How does a binder cover a greasy patch of protein while satisfying the polar groups around its rim? That is the problem posed by this site on a HIT family protein from Clostridia, where strands and a helix present hydrophobic side chains beside charged residues and exposed backbone. Every structure and binding effect described here is computed, and none has been measured.

Target: MNCKYCQKRDYLLENEFAYAKFDTNPTTPGHMLIVPKRHVTDYNYLTEQEKEAMHQLVDMSKDALAGIYNPSDYNLSMNVCEANGQAEHLYFNLIPKYVEAENTNTEIA

Starting minibinder: QSISTILPNLALRLAYLEFVDRNGRLPSEEYVENTEDYLRDAEADLRDLERSPEARSPEFRRRIRRARRIIRRLRRLLARARREQARRAQ

Predicted complex (target, then binder):
Amino acid sequence: MNCKYCQKRDYLLENEFAYAKFDTNPTTPGHMLIVPKRHVTDYNYLTEQEKEAMHQLVDMSKDALAGIYNPSDYNLSMNVCEANGQAEHLYFNLIPKYVEAENTNTEIA
Amino acid sequence: QSISTILPNLALRLAYLEFVDRNGRLPSEEYVENTEDYLRDAEADLRDLERSPEARSPEFRRRIRRARRIIRRLRRLLARARREQARRAQ
């Protein structure tokens, strides 16, 4: 079946081996997915070049998100796209964190 | 789309295209076309938002003006990329 992450739809950033996009169901404002272009299902199968490419996009995303959302921190985690109960396309979740509303309001540019 | 969706998308695309340009590289033809399509849709949405009741808010209008400034910068970068792509194809 067609993997939606292989199709590279609605992406905002890319380099040789990876791309980044907003998650359609964000955990917090600015939640991004960092996705290798190759269909890889396990972190250990990523080449070193692919790992470097993904981390470069993490850094670029953080720089851009800082100017847009002003988050206090980020959570970086790894999930795989599961179809039919099996792991398919690996990606990173880059999830911005915000200060609790009682203390401050989150500014949006 | 809402302004809260449009602004981040524009800002991310700007950051990427400025990075690519600063490093003396060209974005892919696919990326250029995708961004041009997005800008057309975003401009249509901004026109609708300007006519909405929300446009009475000064803050809302400031966000629309920021979005339009980013769109102008993006169009200049895309036009530059298109010219260079055409030159290299000759």

The binder's first helix lies across the patch, with P8, A11, L12, R13, Y16 and F19 facing a target surface that includes L12, L13, F22, M32, M60, A64 and I68. Binder S28, E30 and Y31 meet the target between K8 and E14. Each mutant is made from the best design so far, called the reference, and compared with it. Swaps always name binder residues.

## Mutant 1: L12F

Does L12F weaken binding?

Result: Yes, it is predicted to weaken it greatly. Binder L12, in the first helix, sits among target L12, L13, F22, M32 and A64. Phenylalanine reaches the same residues, but the binder shifts: its P8 leaves target F22 and Y69, and its A11 leaves target I68. New contacts elsewhere do not compensate. The rigid ring probably fits this pocket poorly, and leucine stays.

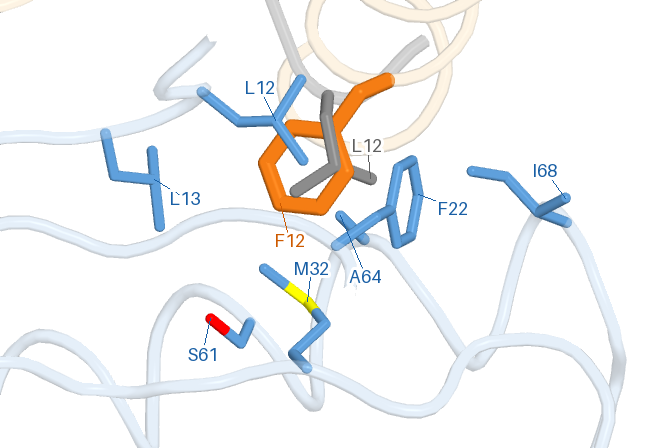
L12F, with the old side chain in gray, the new one in orange, and target residues including L12, F22, M32 and A64 in blue. Each close-up shows one of several predicted models, with close polar atoms joined by dashes; the description keeps to bonds found in a majority of the models.

## Mutant 2: L39I

Rate L39I: helps, hurts, or neutral?

Result: Neutral, by prediction. Neither leucine nor isoleucine makes lasting contact with the target from this second-helix position, so the interface has little reason to change. The swap is not kept.

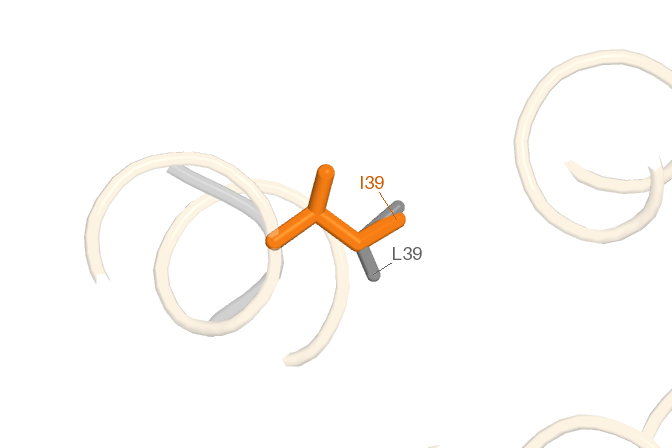
L39I, with no target residue near enough to draw.

## Mutant 3: R13I

What would you expect if R13I were applied to the binder?

Result: Expect weaker binding. Both side chains lean on target L12 from the first helix, but in the mutant, binder L12 loses touch with target A64 while binder A15 picks it up. The branched isoleucine may seat the helix less well. Arginine stays.

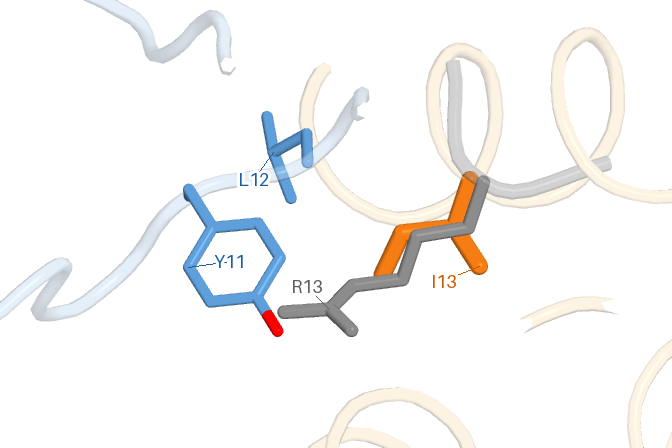
R13I beside target Y11 and L12.

## Mutant 4: P8W

Is it correct to say that the P8W mutant outperforms the reference?

Result: No, it is predicted to underperform badly. Binder P8, in the first helix, nestles against target F22, I68 and Y69. With tryptophan there, the binder cannot be placed reliably on the target, which suggests that the large ring does not fit where compact proline does. The swap is dropped.

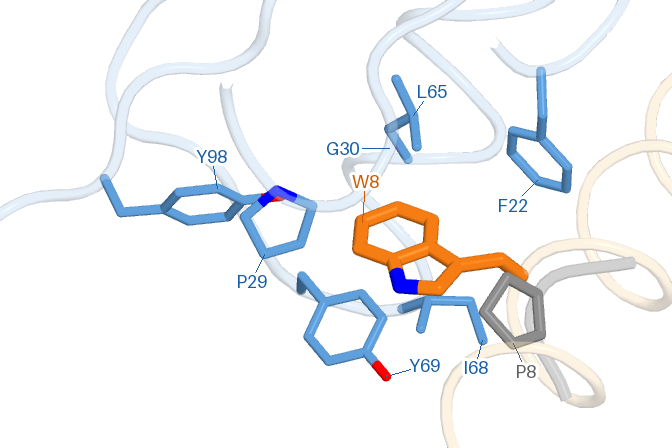
P8W among target residues including F22, L65, I68 and Y69.

## Mutant 5: Y31K

Should we worry that Y31K might wreck binding?

Result: Yes, binding is predicted to worsen sharply. From the second helix, binder Y31 rests on target Y11 and L12 and hydrogen-bonds to the latter's backbone. Lysine instead forms a salt bridge with target D10 and bonds to the backbone of target Y11, while binder Y16 and S28 lose their hydrogen bonds to target E14. The new contacts apparently cannot replace the ring's packing and the lost bonds, so tyrosine stays.

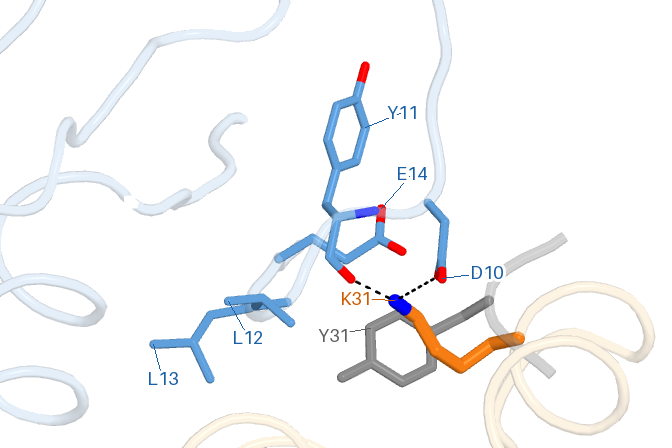
Y31K along target residues D10 through E14.

## Mutant 6: Y16W

Does Y16W weaken binding?

Result: Yes, the predicted loss is large. Binder Y16, in the first helix, lies against target L13, E14 and M60 and hydrogen-bonds to the E14 backbone. Tryptophan is bulkier and lacks the hydroxyl. Either difference could matter, but the mutant has no dependable bound structure to inspect. It is set aside.

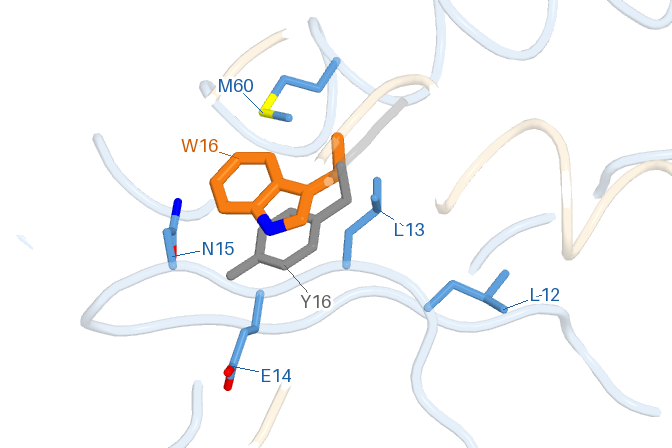
Y16W near target L13, E14, N15 and M60.

## Mutant 7: Y16R

Rate Y16R: helps, hurts, or neutral?

Result: It hurts predicted binding severely. Again, no trustworthy arrangement on the target emerges. Arginine can donate hydrogen bonds, but its flexible, charged chain is probably a poor substitute for a ring against target L13 and M60. The reference keeps Y16.

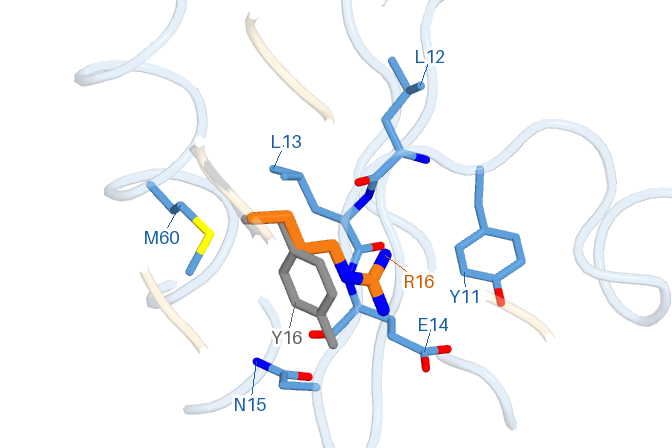
Y16R laid onto the earlier design's pose, near target L13, E14 and M60.

## Mutant 8: N9F

What would you expect from a binder carrying N9F?

Result: Expect much weaker binding. Binder N9, in the first helix, only grazes target L12 and F22, and phenylalanine presses against both. Binder R13 also gains a bond to the backbone of target Y11, but binder L12 loses target L13. The added ring may disturb its neighbour's packing in the pocket. Asparagine stays.

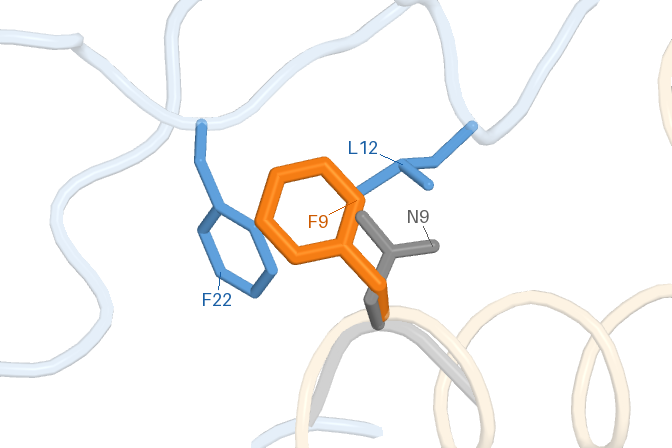
N9F beside target L12 and F22.

## Mutant 9: R63Y

Is it correct to say that R63Y binds the target better than the reference?

Result: No, it falls far short in the prediction. Binder R63, in the third helix, has no consistent partner on the target, whereas tyrosine touches target I108. That added contact does not explain the loss. The swap is discarded.

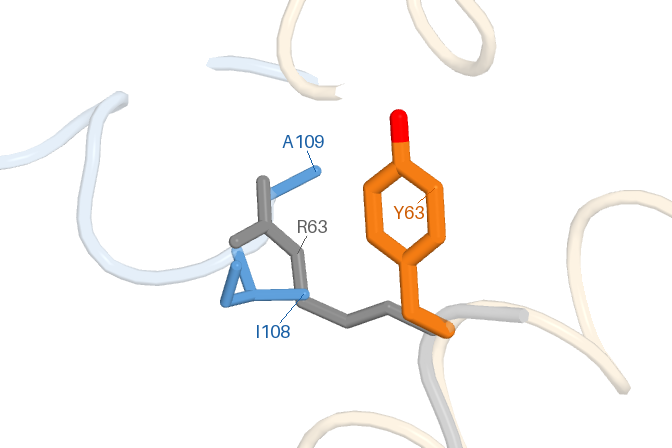
R63Y near target I108 and A109.

## Mutant 10: L7I

Is there reason to fear that L7I will spoil binding?

Result: No, it is predicted to enhance it. Neither side chain holds a steady contact with the target from this first-helix position, so the contacts leave the gain unexplained. L7I is carried forward into the new reference.

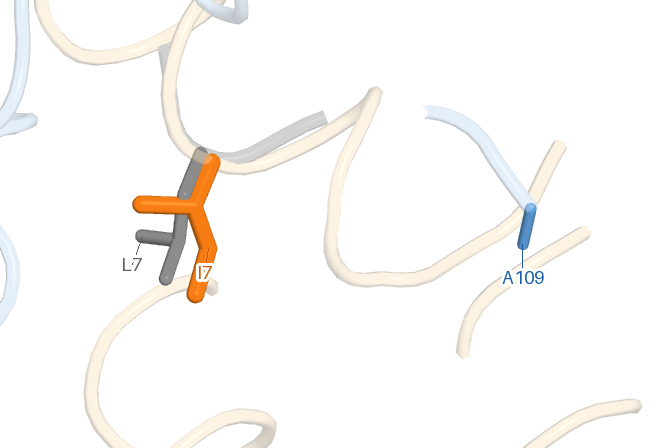
L7I with target A109 nearby.

## Mutant 11: P8W

With I7 in the binder, does P8W weaken binding?

Result: Yes, the predicted penalty is again large. Proline still meets target F22, I68 and Y69, and the tryptophan mutant still finds no convincing way to dock. Changing the neighbouring residue does not appear to make room, and P8 stays.

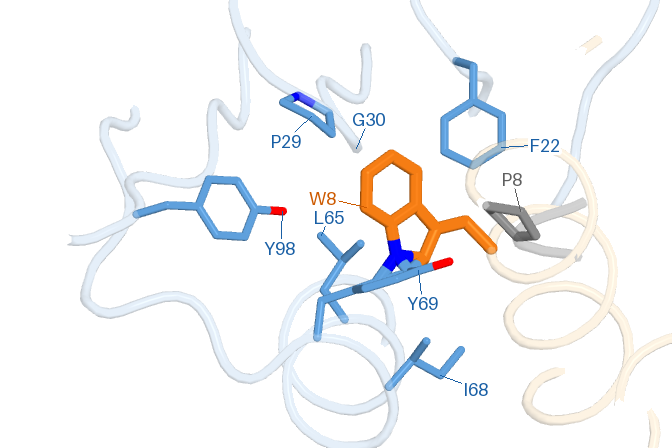
P8W with surrounding target residues including F22, I68, Y69 and Y98.

## Mutant 12: Y16W

Rate Y16W in the binder carrying I7: helps, hurts, or neutral?

Result: It hurts, by a wide predicted margin. In this reference, tyrosine touches target L13 and E14. Tryptophan keeps both and reaches target M60, but gives up the hydrogen bond to the E14 backbone. This suggests that the hydroxyl is worth more here than extra surface. The swap is rejected.

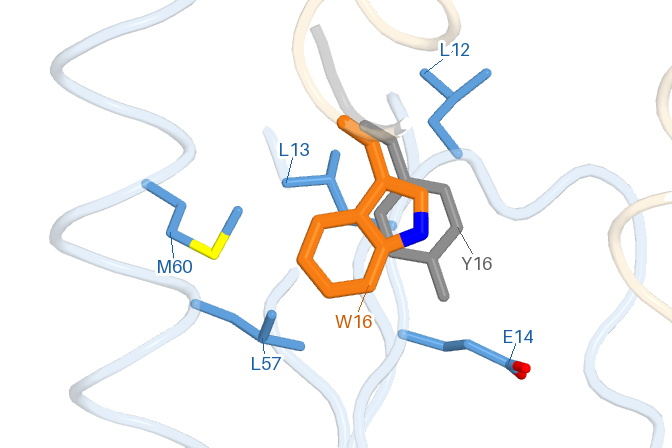
Y16W among target L13, E14, L57 and M60.

## Mutant 13: E30D

What would you expect if the binder were given E30D?

Result: Expect roughly unchanged binding. Binder E30, in the second helix, forms a salt bridge with target K8. The shorter aspartate loses it and merely brushes target Y11. The bridge seems to contribute little, as is common when water competes for the charges. The reference keeps E30.

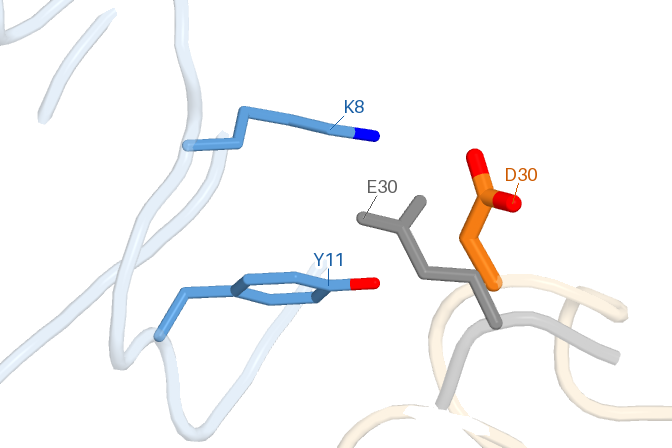
E30D near target K8 and Y11.

## Mutant 14: L12M

Is it correct to say that the L12M mutant outperforms the reference?

Result: Yes, it is predicted to bind better. Methionine keeps leucine's contacts with target L12, L13, F22, M32 and A64 and extends to target L65 and I68. Binder Y16 regains target M60, though binder P8 loses target I68. A slender, flexible chain can probably follow the pocket's shape where phenylalanine's ring cannot. L12M joins L7I in the reference.

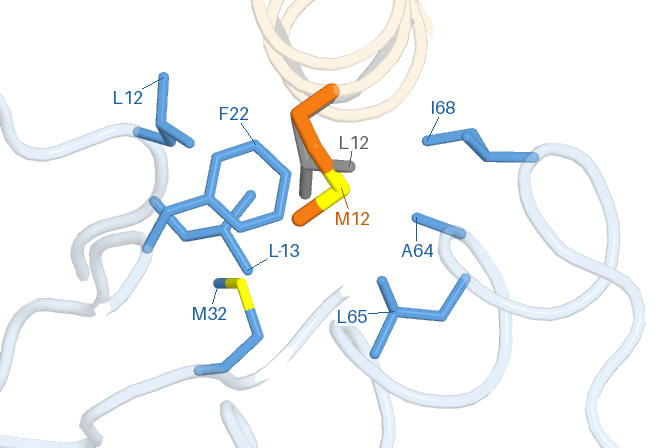
L12M among target L12, L13, F22, M32, A64, L65 and I68.

## Mutant 15: E59R

Should we worry that E59R might ruin binding?

Result: No, it seems to leave predicted binding alone. Neither residue steadily engages the target from this third-helix position. Binder I7, P8 and R63 lose contacts that the current reference makes with target A109, and P8 recovers target I68, with little net effect. The swap is not kept.

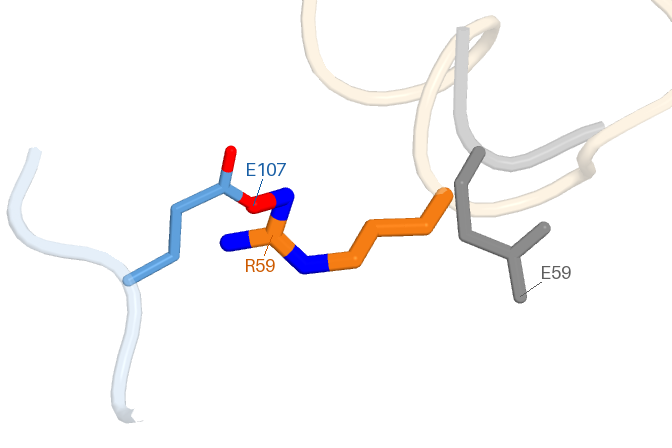
E59R with target E107 nearby.

## Mutant 16: R13S

Does R13S weaken binding?

Result: Yes, modelled binding drops steeply. Serine hardly reaches target L12, on which arginine rests, and binder P8 loses target A109. Since isoleucine also falls short here, the position probably benefits from arginine's long reach, though its charge may matter too. R13 stays.

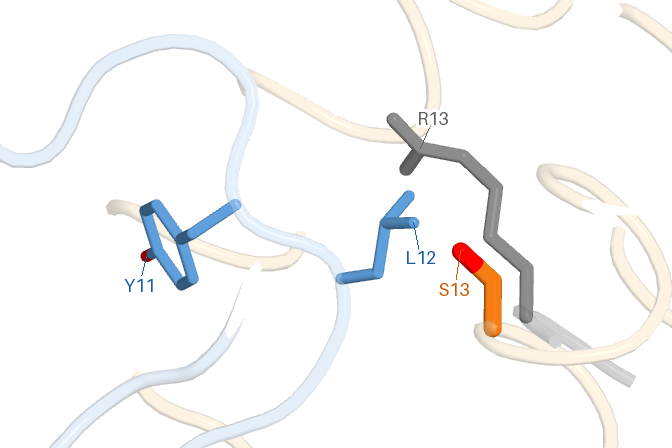
R13S beside target Y11 and L12.

## Mutant 17: Y31R

Rate Y31R: helps, hurts, or neutral?

Result: It is predicted to hurt a great deal. Arginine lies against target Y11 and bonds to its backbone, but abandons tyrosine's packing and backbone hydrogen bond at target L12. As with lysine, a flexible cation seems unable to do the ring's job along this strand. Tyrosine is retained.

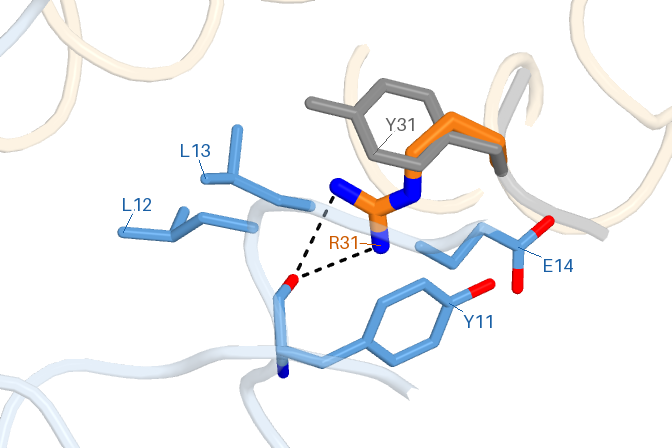
Y31R along target Y11, L12, L13 and E14.

## Mutant 18: D21E

What would you expect D21E to do?

Result: Expect about the same binding. The swap lengthens a first-helix side chain without changing its charge, and neither version has a regular partner on the target. The reference is unchanged.

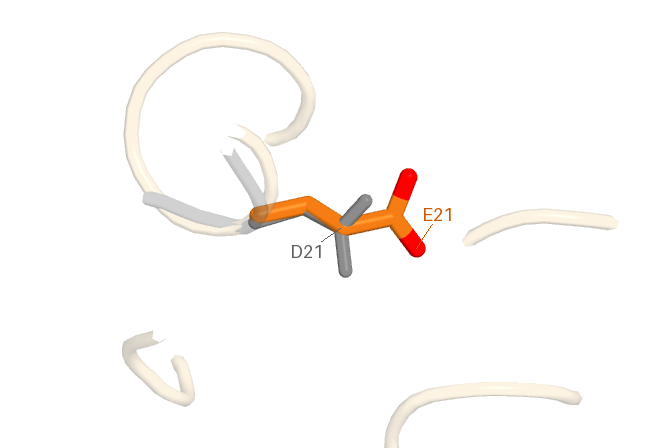
D21E, with no target residue within drawing range.

## Mutant 19: A15Y

Is it correct to say that A15Y improves on the reference?

Result: Yes, its predicted binding is stronger. Binder A15, in the first helix, only skims target A64. Tyrosine spreads over target M60, D63 and A64 and hydrogen-bonds to D63, while binder P8 regains target I68. The ring probably covers helix surface that alanine leaves open, with its hydroxyl suited to the acidic rim. A15Y is carried forward.

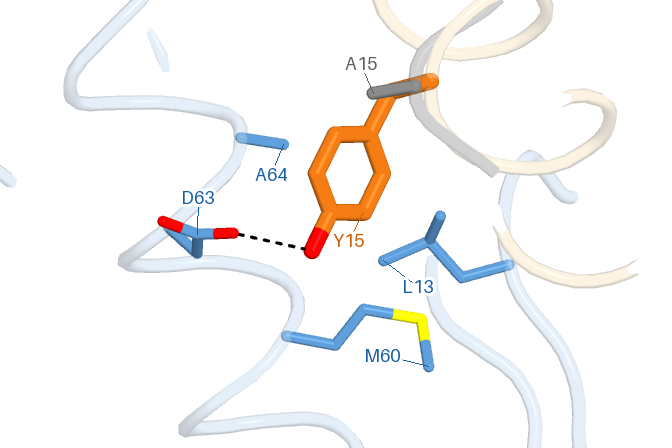
A15Y near target L13, M60, D63 and A64.

## What this target wants

The best design carries L7I, L12M and A15Y. It is predicted to bind far better than the starting design, and its interface is modelled with confidence.

Final sequence: QSISTIIPNLAMRLYYLEFVDRNGRLPSEEYVENTEDYLRDAEADLRDLERSPEARSPEFRRRIRRARRIIRRLRRLLARARREQARRAQ

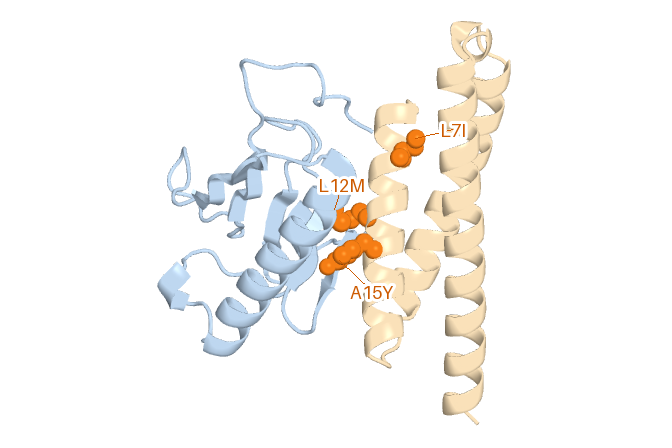
The whole final complex, with the target in pale blue, the binder in pale orange, and side chains that differ from the start as orange spheres.

The predictions favor a first helix that matches the shape of the hydrophobic patch. That means compact proline at binder position 8 against target F22, I68 and Y69, flexible methionine at 12 in the central pocket, and long arginine at 13 across target L12. Binder A11 and F19 add packing, and S28 bonds to target E14, though no swap tests these. Isoleucine is favored at binder position 7 for reasons the contacts do not reveal.

Around the rim, the predictions favor tyrosines, which both pack and hydrogen-bond: binder Y15 with target D63, Y16 with the backbone of target E14, and Y31 with the backbone of target L12.

They disfavor the large rings tried at binder positions 8, 9, 12 and 63, shorter side chains at 13, tryptophan or arginine at 16, and positive charges at 31. The swaps at 21, 30, 39 and 59 make little predicted difference. At this site, a new contact is no guarantee of improvement, especially when it displaces existing packing or a bond to the target's backbone.